# Substitutions in a minibinder against a DUF985 protein

The target is a DUF985 domain-containing protein from Bacillota: MNKMTTDEIISRLNLVPLVNEGGLVAQTYLSEETYENRRCGSAIYYFLTKDSFSHLHKLSADEIWHYYYGDAVEILQIDDKTGQHKISKLGINLLDGETPQVLIRKNTWQGARIKNGGAFGYTLMGTTMSPSYMEKDFILGEQNEMLKRFPNISEEIKKFTGEKIYK

The starting design is an 87-residue minibinder: SRRALKRAVRRTIKLLKQLMKNALKQAKKAGGTTEASLDEVVEQAFDYAKHRLKKIGVSDPKSKDYKRLKREYKKTKKKVKAAFAAN

Computed backbone of the complex, before any changes:
């Protein structure tokens, strides 16, 4: 099977740059239904390449990452209260410890990069949130602040923070 | 080669235009997108395209290829903002 180029994926799915977090995005769903003045759910396409990463950030609602196509993705999670961290592997190769869904609980620092050495050089995925994404609740993990708060995981923090490749 | 470079520059310009068209489509959808948000996304599209040029060796702002990308950005931005305002 011939793999699609990044340009083809961007065009066919109407992707745009995701400001601050990084990568490319298109919103595919925002519920009409609300609960306590917040939409019940939202979904996006999300696209990473070798030249981009999901910058460390924190959101106010649970988020599920969904693998669709391409290389596996490493997702760093840092507990905001304790500083405990883990790396989850988003992908389809179950025998290698990858899962096609990864749940990130609200108020958890999260960042993501495609794994090196993959055959595609990109990953198409989606995320869903319940309740919906709200831009006002997005908190970017600035590198210096994150390094001060979590000095024992500085190497991982450096991989998922800093200046965006294309900004 | 020079032919490969010229093709890569053309692809980058095409991609820039596509990203900006995508930005307009998203801005027209319900969900609270403003002209300020559209401006920010289209500027990011230009940054993405500049990064793509840099990767193929075109980073000098005075170069012909860089100036071409910038001209296409400005022209496309004007069209996109006009189309957004008409809605």
């Amino acid at each position: 099977m011939n793999k699609m180029t990044t340009d083809e994926i961007i065009s066919r799915l109407n992707l745009v740059p995701l400001v601050n977090e990084g990568g490319l995005v298109a919103q595919t769903y925002l519920s009409e239904e609300t609960y306590e003045n917040r939409r019940c759910g939202s979904a996006i396409y999300y696209f990473l390449t070798k030249d981009s990463f999901s910058h460390l950030h924190k959101l106010s609602a649970d988020e599920i990452w969904h693998y669709y196509y391409g290389d596996a993705v490493e997702i760093l999670q840092i507990d905001d209260k304790t500083g405990q961290h883990k790396i989850s592997k988003l992908g389809i190769n179950l025998l290698d410890g990858e899962t096609p869904q990864v749940l990130i609980r609200k108020n958890t620092w999260q960042g993501a990069r495609i794994k090196n050495g993959g055959a595609f050089g990109y990953t198409l995925m989606g995320t869903t949130m319940s309740p919906s994404y709200m831009e006002k609740d997005f908190i970017l993990g600035e590198q210096n602040e994150m390094l001060k708060r979590f000095p024992n995981i500085s190497e991982e923090i450096k991989k998922f923070t800093g200046e965006k490749i294309y900004k | 080669s020079r032919r490969a470079l010229k093709r890569a520059v053309r692809r980058t310009i095409k991609l820039l235009k596509q990203l900006m068209k995508n930005a307009l489509k998203q801005a027209k959808k319900a969900g609270g997108t403003t002209e300020a948000s559209l401006d920010e996304v289209v500027e990011q599209a230009f940054d993405y395209a500049k990064h793509r040029l840099k990767k193929i060796g075109v980073s000098d702002p005075k170069s012909k290829d860089y100036k071409r990308l910038k001209r296409e950005y400005k022209k496309t931005k004007k069209k996109v903002k006009a189309a957004f305002a008409a809605n």

The site includes a target helix bearing Asp7, Ile10 and Ser11, a loop at Asn14 and Leu15, and strands containing Val16, Pro17 and residues 26 to 30. Other loops contribute Val19, Asp51, Ile165 and Tyr166. Binder helix 1 lies against the target helix and its adjoining loop, while helix 2 reaches across Pro17 toward Asp51 and Tyr166.

All structures and outcomes here are computed predictions, untested by experiment. Each variant is made from, and compared with, the best design so far, called the template.

## 1. Ala30Trp

Computed binding goes up when tryptophan replaces Ala30 in helix 1. Alanine has no persistent contact, whereas tryptophan lies along target Gln27, Thr28, Tyr29 and Leu30 and hydrogen-bonds to the Gln27 backbone. Binder Gln26 also shifts to that backbone, giving up its bonds to target Asn14 and Val25. The broad indole ring probably helps by covering strand surface that a methyl group cannot reach. This variant becomes the template.

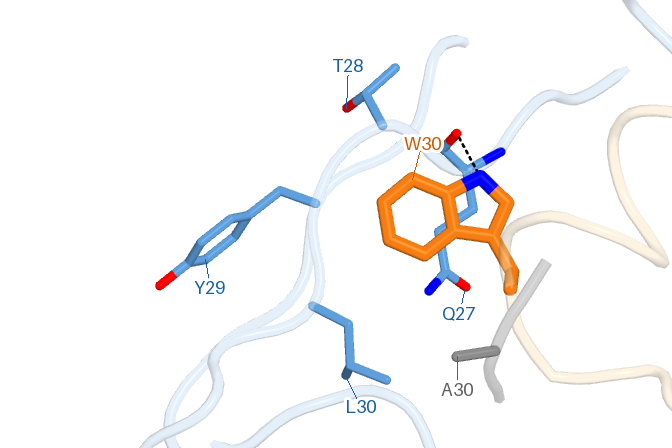
Ala30Trp beside target residues Gln27 to Leu30, with the old side chain in gray, the new one in orange and the target in blue. Here and below, any dashes link polar atoms that lie close in one sampled model; a bond that most other predictions lack is treated as absent in the text.

## 2. Asn22Met

Predicted binding is reduced by Asn22Met in helix 1. Asparagine hydrogen-bonds to the backbone of target Ile10 and Leu15 and rests against Asn14. Methionine keeps only the Asn14 contact, and binder Leu19 loses touch with target Ile10. A likely cause is that the thioether cannot satisfy backbone groups as an amide does.

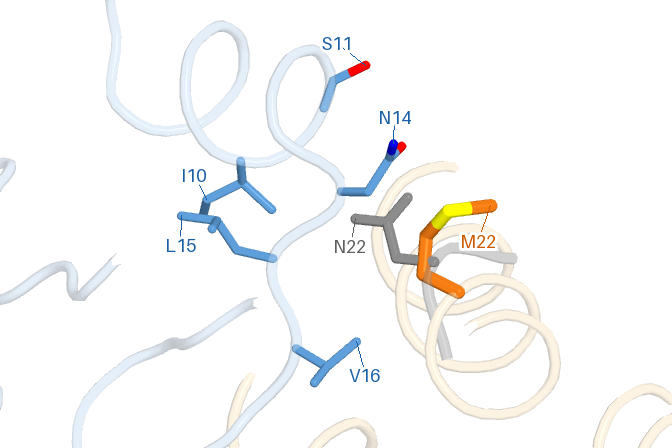
Asn22Met with target Ile10, Asn14 and Leu15.

## 3. Leu15Arg

Leu15Arg, also in helix 1, is expected to reduce affinity. Leucine sits against target Asp7 and Ile10; arginine still touches Ile10 and forms a salt bridge with Asp7. However, binder Gln18 loses its hydrogen bond to target Ser11, and binder Leu19 moves from Ile10 to Pro17. The new charge pair apparently fails to repay the disturbance to its neighbors.

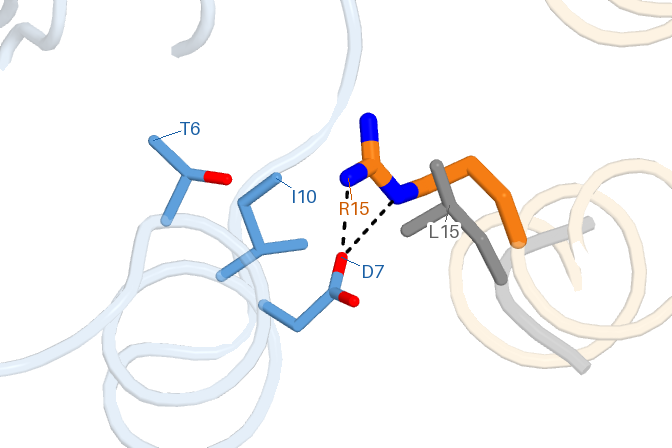
Leu15Arg near target Thr6, Asp7 and Ile10.

## 4. Lys55Gly

With Lys55Gly in helix 2, predicted binding is essentially unchanged. Removing the side chain abolishes a salt bridge to target Asp51. That pair seems to contribute little, as is common when water competes for both charges. The template keeps lysine.

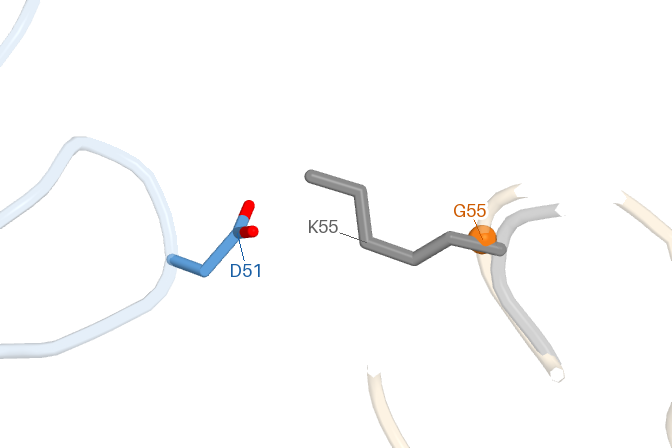
Lys55Gly and target Asp51.

## 5. Asn22Arg

Computed binding goes down sharply with Asn22Arg. The variant cannot be placed reliably on the target, so its contacts are unknown. Plausibly, the long, charged arginine cannot fit where the short amide meets the backbone of target Ile10 and Leu15.

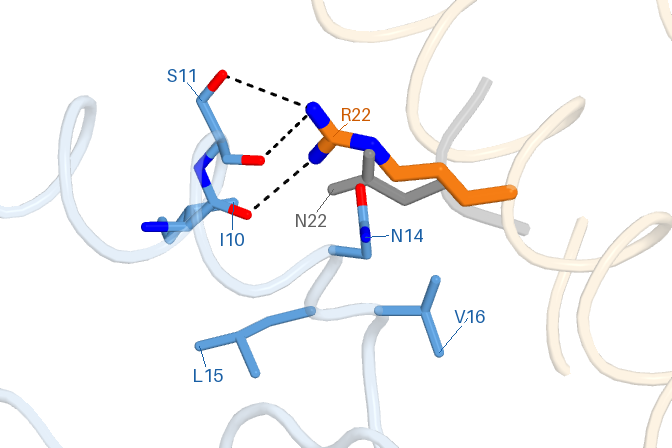
Asn22Arg shown with target Ile10, Asn14 and Leu15.

## 6. Tyr48Phe

The helix 2 substitution Tyr48Phe leaves predicted binding about the same. Both rings contact target Leu24 and Tyr166, which suggests that the hydroxyl is dispensable. Tyrosine stays in the template.

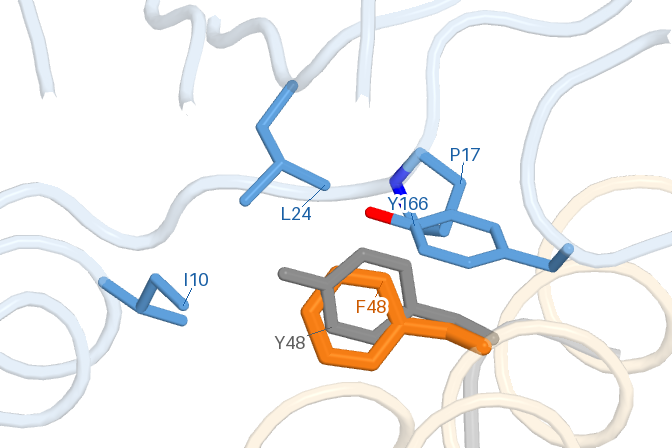
Tyr48Phe among target Ile10, Pro17, Leu24 and Tyr166.

## 7. Trp30Thr

Trp30Thr lowers computed binding. Threonine loses the tryptophan's contacts with target residues 27 to 30, and neither it nor binder Gln26 bonds to the Gln27 backbone. Like alanine, it appears too small to reach the strand.

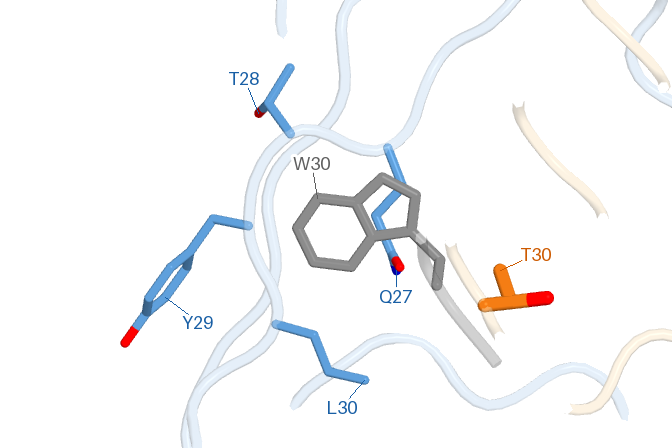
Trp30Thr beside target Gln27, Thr28, Tyr29 and Leu30.

## 8. Asn22Glu

Affinity is expected to fall with Asn22Glu. Glutamate touches target Asn14 and Val16 but makes neither backbone hydrogen bond, and binder Leu15 and Leu19 both lose contact with target Ile10. Glutamate is longer than asparagine and its carboxylate cannot donate a hydrogen bond; either difference could spoil the fit.

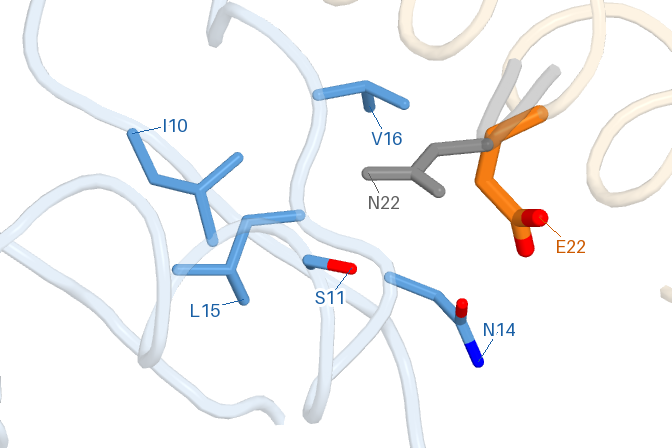
Asn22Glu with target Ile10, Asn14, Leu15 and Val16.

## 9. Leu19Met

Leu19Met in helix 1 makes little difference to predicted binding. Methionine preserves the contact with target Ile10, so either nonpolar side chain seems adequate. Changes elsewhere, including loss of the bond from binder Gln18 to target Ser11, have no evident net effect. Leucine is retained.

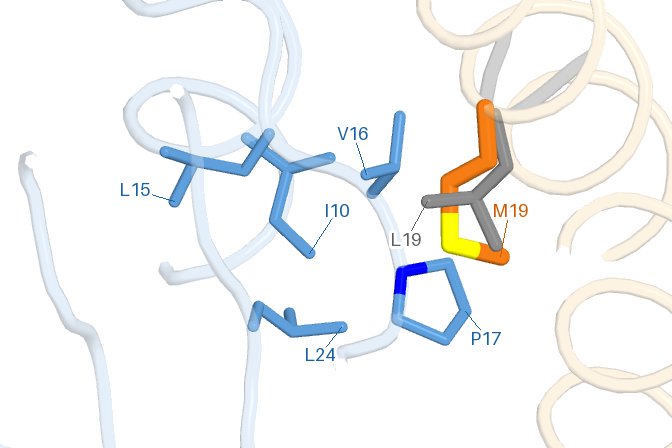
Leu19Met near target Ile10, Pro17 and Leu24.

## 10. Asn22Lys

Predicted binding is greatly reduced by Asn22Lys. Lysine hydrogen-bonds to target Asn14, but the bonds to the Ile10 and Leu15 backbone disappear, and binder Leu15 and Leu19 no longer touch target Ile10. Methionine, glutamate, arginine and lysine are all longer than asparagine and lack its amide, pointing to a need for precise geometry. The two basic residues fare worst, so positive charge may add a penalty.

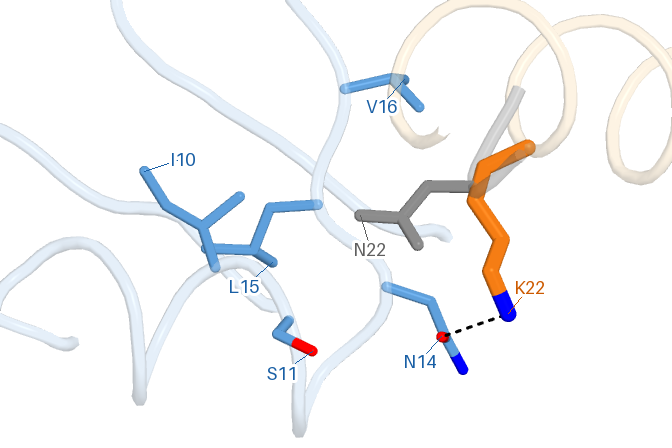
Asn22Lys beside target Ile10, Asn14 and Leu15.

## 11. Gln44Ala

Gln44Ala in helix 2 is expected to enhance affinity. Glutamine lies against target Pro17 and Val19. Alanine keeps Pro17 and exchanges Val19 for Tyr166, which binder His51 no longer touches. A methyl group may settle between the proline and tyrosine rings more easily than a long polar chain, and alanine also favors helix formation. The substitution joins Trp30 in the template.

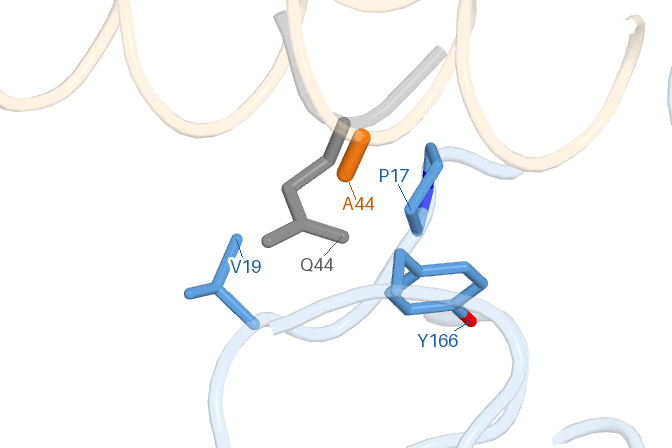
Gln44Ala with target Pro17, Val19 and Tyr166.

## 12. Lys25Glu

Computed binding holds steady after Lys25Glu in helix 1. Lysine rests on target Asn14, while glutamate only grazes it. Neither that contact nor the sign of the charge seems important here, and the template is unchanged.

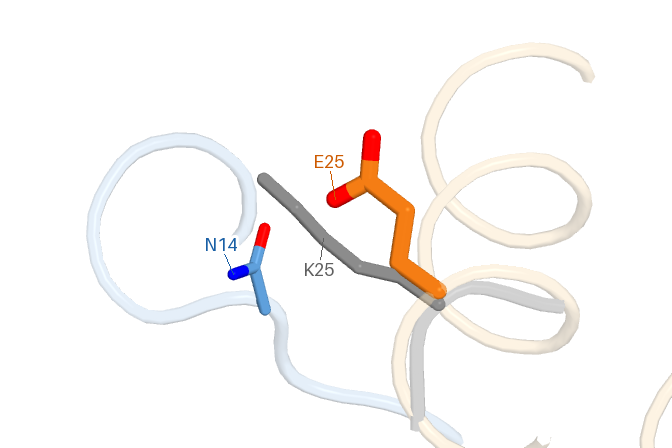
Lys25Glu and target Asn14.

## 13. Ala45Ser

Ala45Ser in helix 2 has no clear effect on predicted binding. Both small side chains make only glancing contact with target Pro17, probably leaving the added hydroxyl little to do. New contacts from binder Glu35 and Ala36 bring no apparent benefit, and alanine stays.

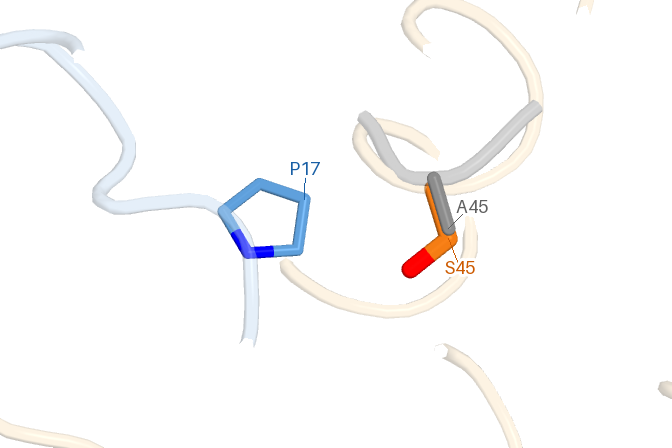
Ala45Ser near target Pro17.

## 14. Lys28Ile

Predicted binding is about the same with Lys28Ile in helix 1. Neither residue makes a lasting contact, so the added hydrophobic surface presumably has no partner on the target. The substitution is not carried forward.

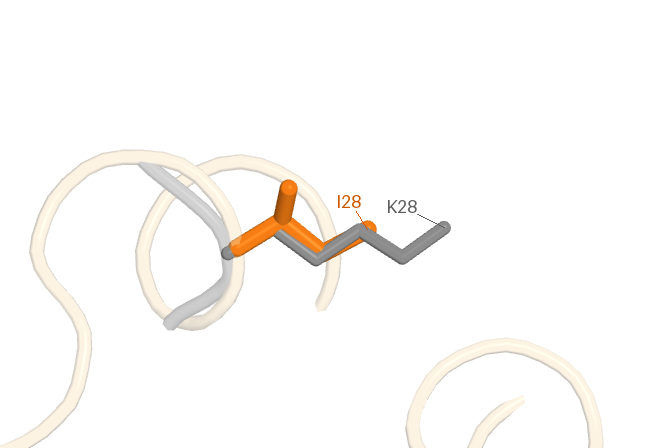
Lys28Ile, with no target residue near enough to be drawn.

## 15. Tyr48Trp

Computed binding goes down with Tyr48Trp. Tyrosine sits against target Tyr166, whereas tryptophan only brushes Ile165 and Tyr166. Binder His51 loses its hydrogen bond to target Asp51, and binder Leu15 and Leu19 lose contact with target Ile10, although binder Arg11 gains a salt bridge to target Asp7. Since phenylalanine is tolerated, the larger ring may be too bulky, shifting both helices.

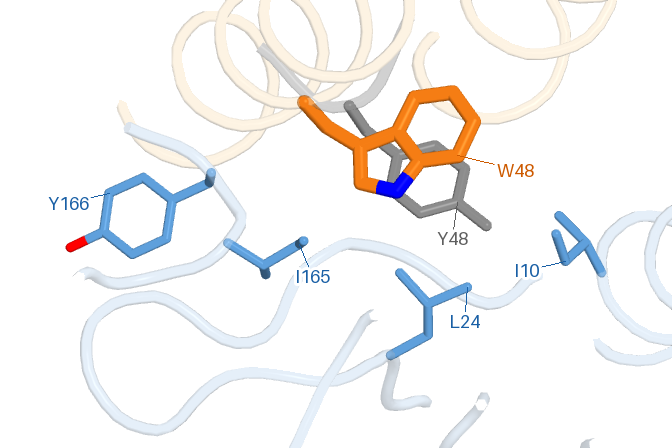
Tyr48Trp among target Ile10, Leu24, Ile165 and Tyr166.

## What the target wants from a binder

The best design carries Ala30Trp and Gln44Ala, and its predicted binding is much improved over the start: SRRALKRAVRRTIKLLKQLMKNALKQAKKWGGTTEASLDEVVEAAFDYAKHRLKKIGVSDPKSKDYKRLKREYKKTKKKVKAAFAAN

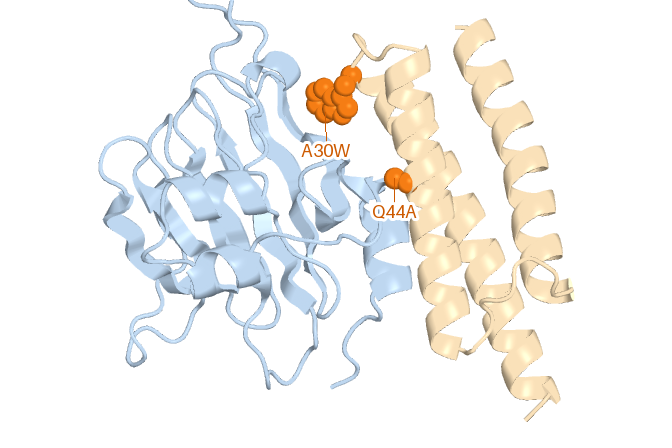
The final complex, with the target in pale blue, the binder in pale orange and the Trp30 and Ala44 side chains as orange spheres.

On binder helix 1, the predictions favor asparagine at position 22 to bond with the target backbone and tryptophan at 30 to cover the strand from Gln27 to Leu30. Target Ile10 is best met by nonpolar side chains: leucine at 15, and leucine or methionine at 19. On helix 2, they favor a small alanine at 44, against target Pro17 and Tyr166, and a single aromatic ring at 48. Binder positions 25, 28, 45 and 55 tolerate the one substitution tried at each.

The predictions argue against long side chains at 22, especially basic ones, as well as arginine at 15, small residues at 30 and tryptophan at 48. Several of these variants also lose packing on target Ile10, which suggests that preserving this nonpolar contact matters more than adding a salt bridge nearby.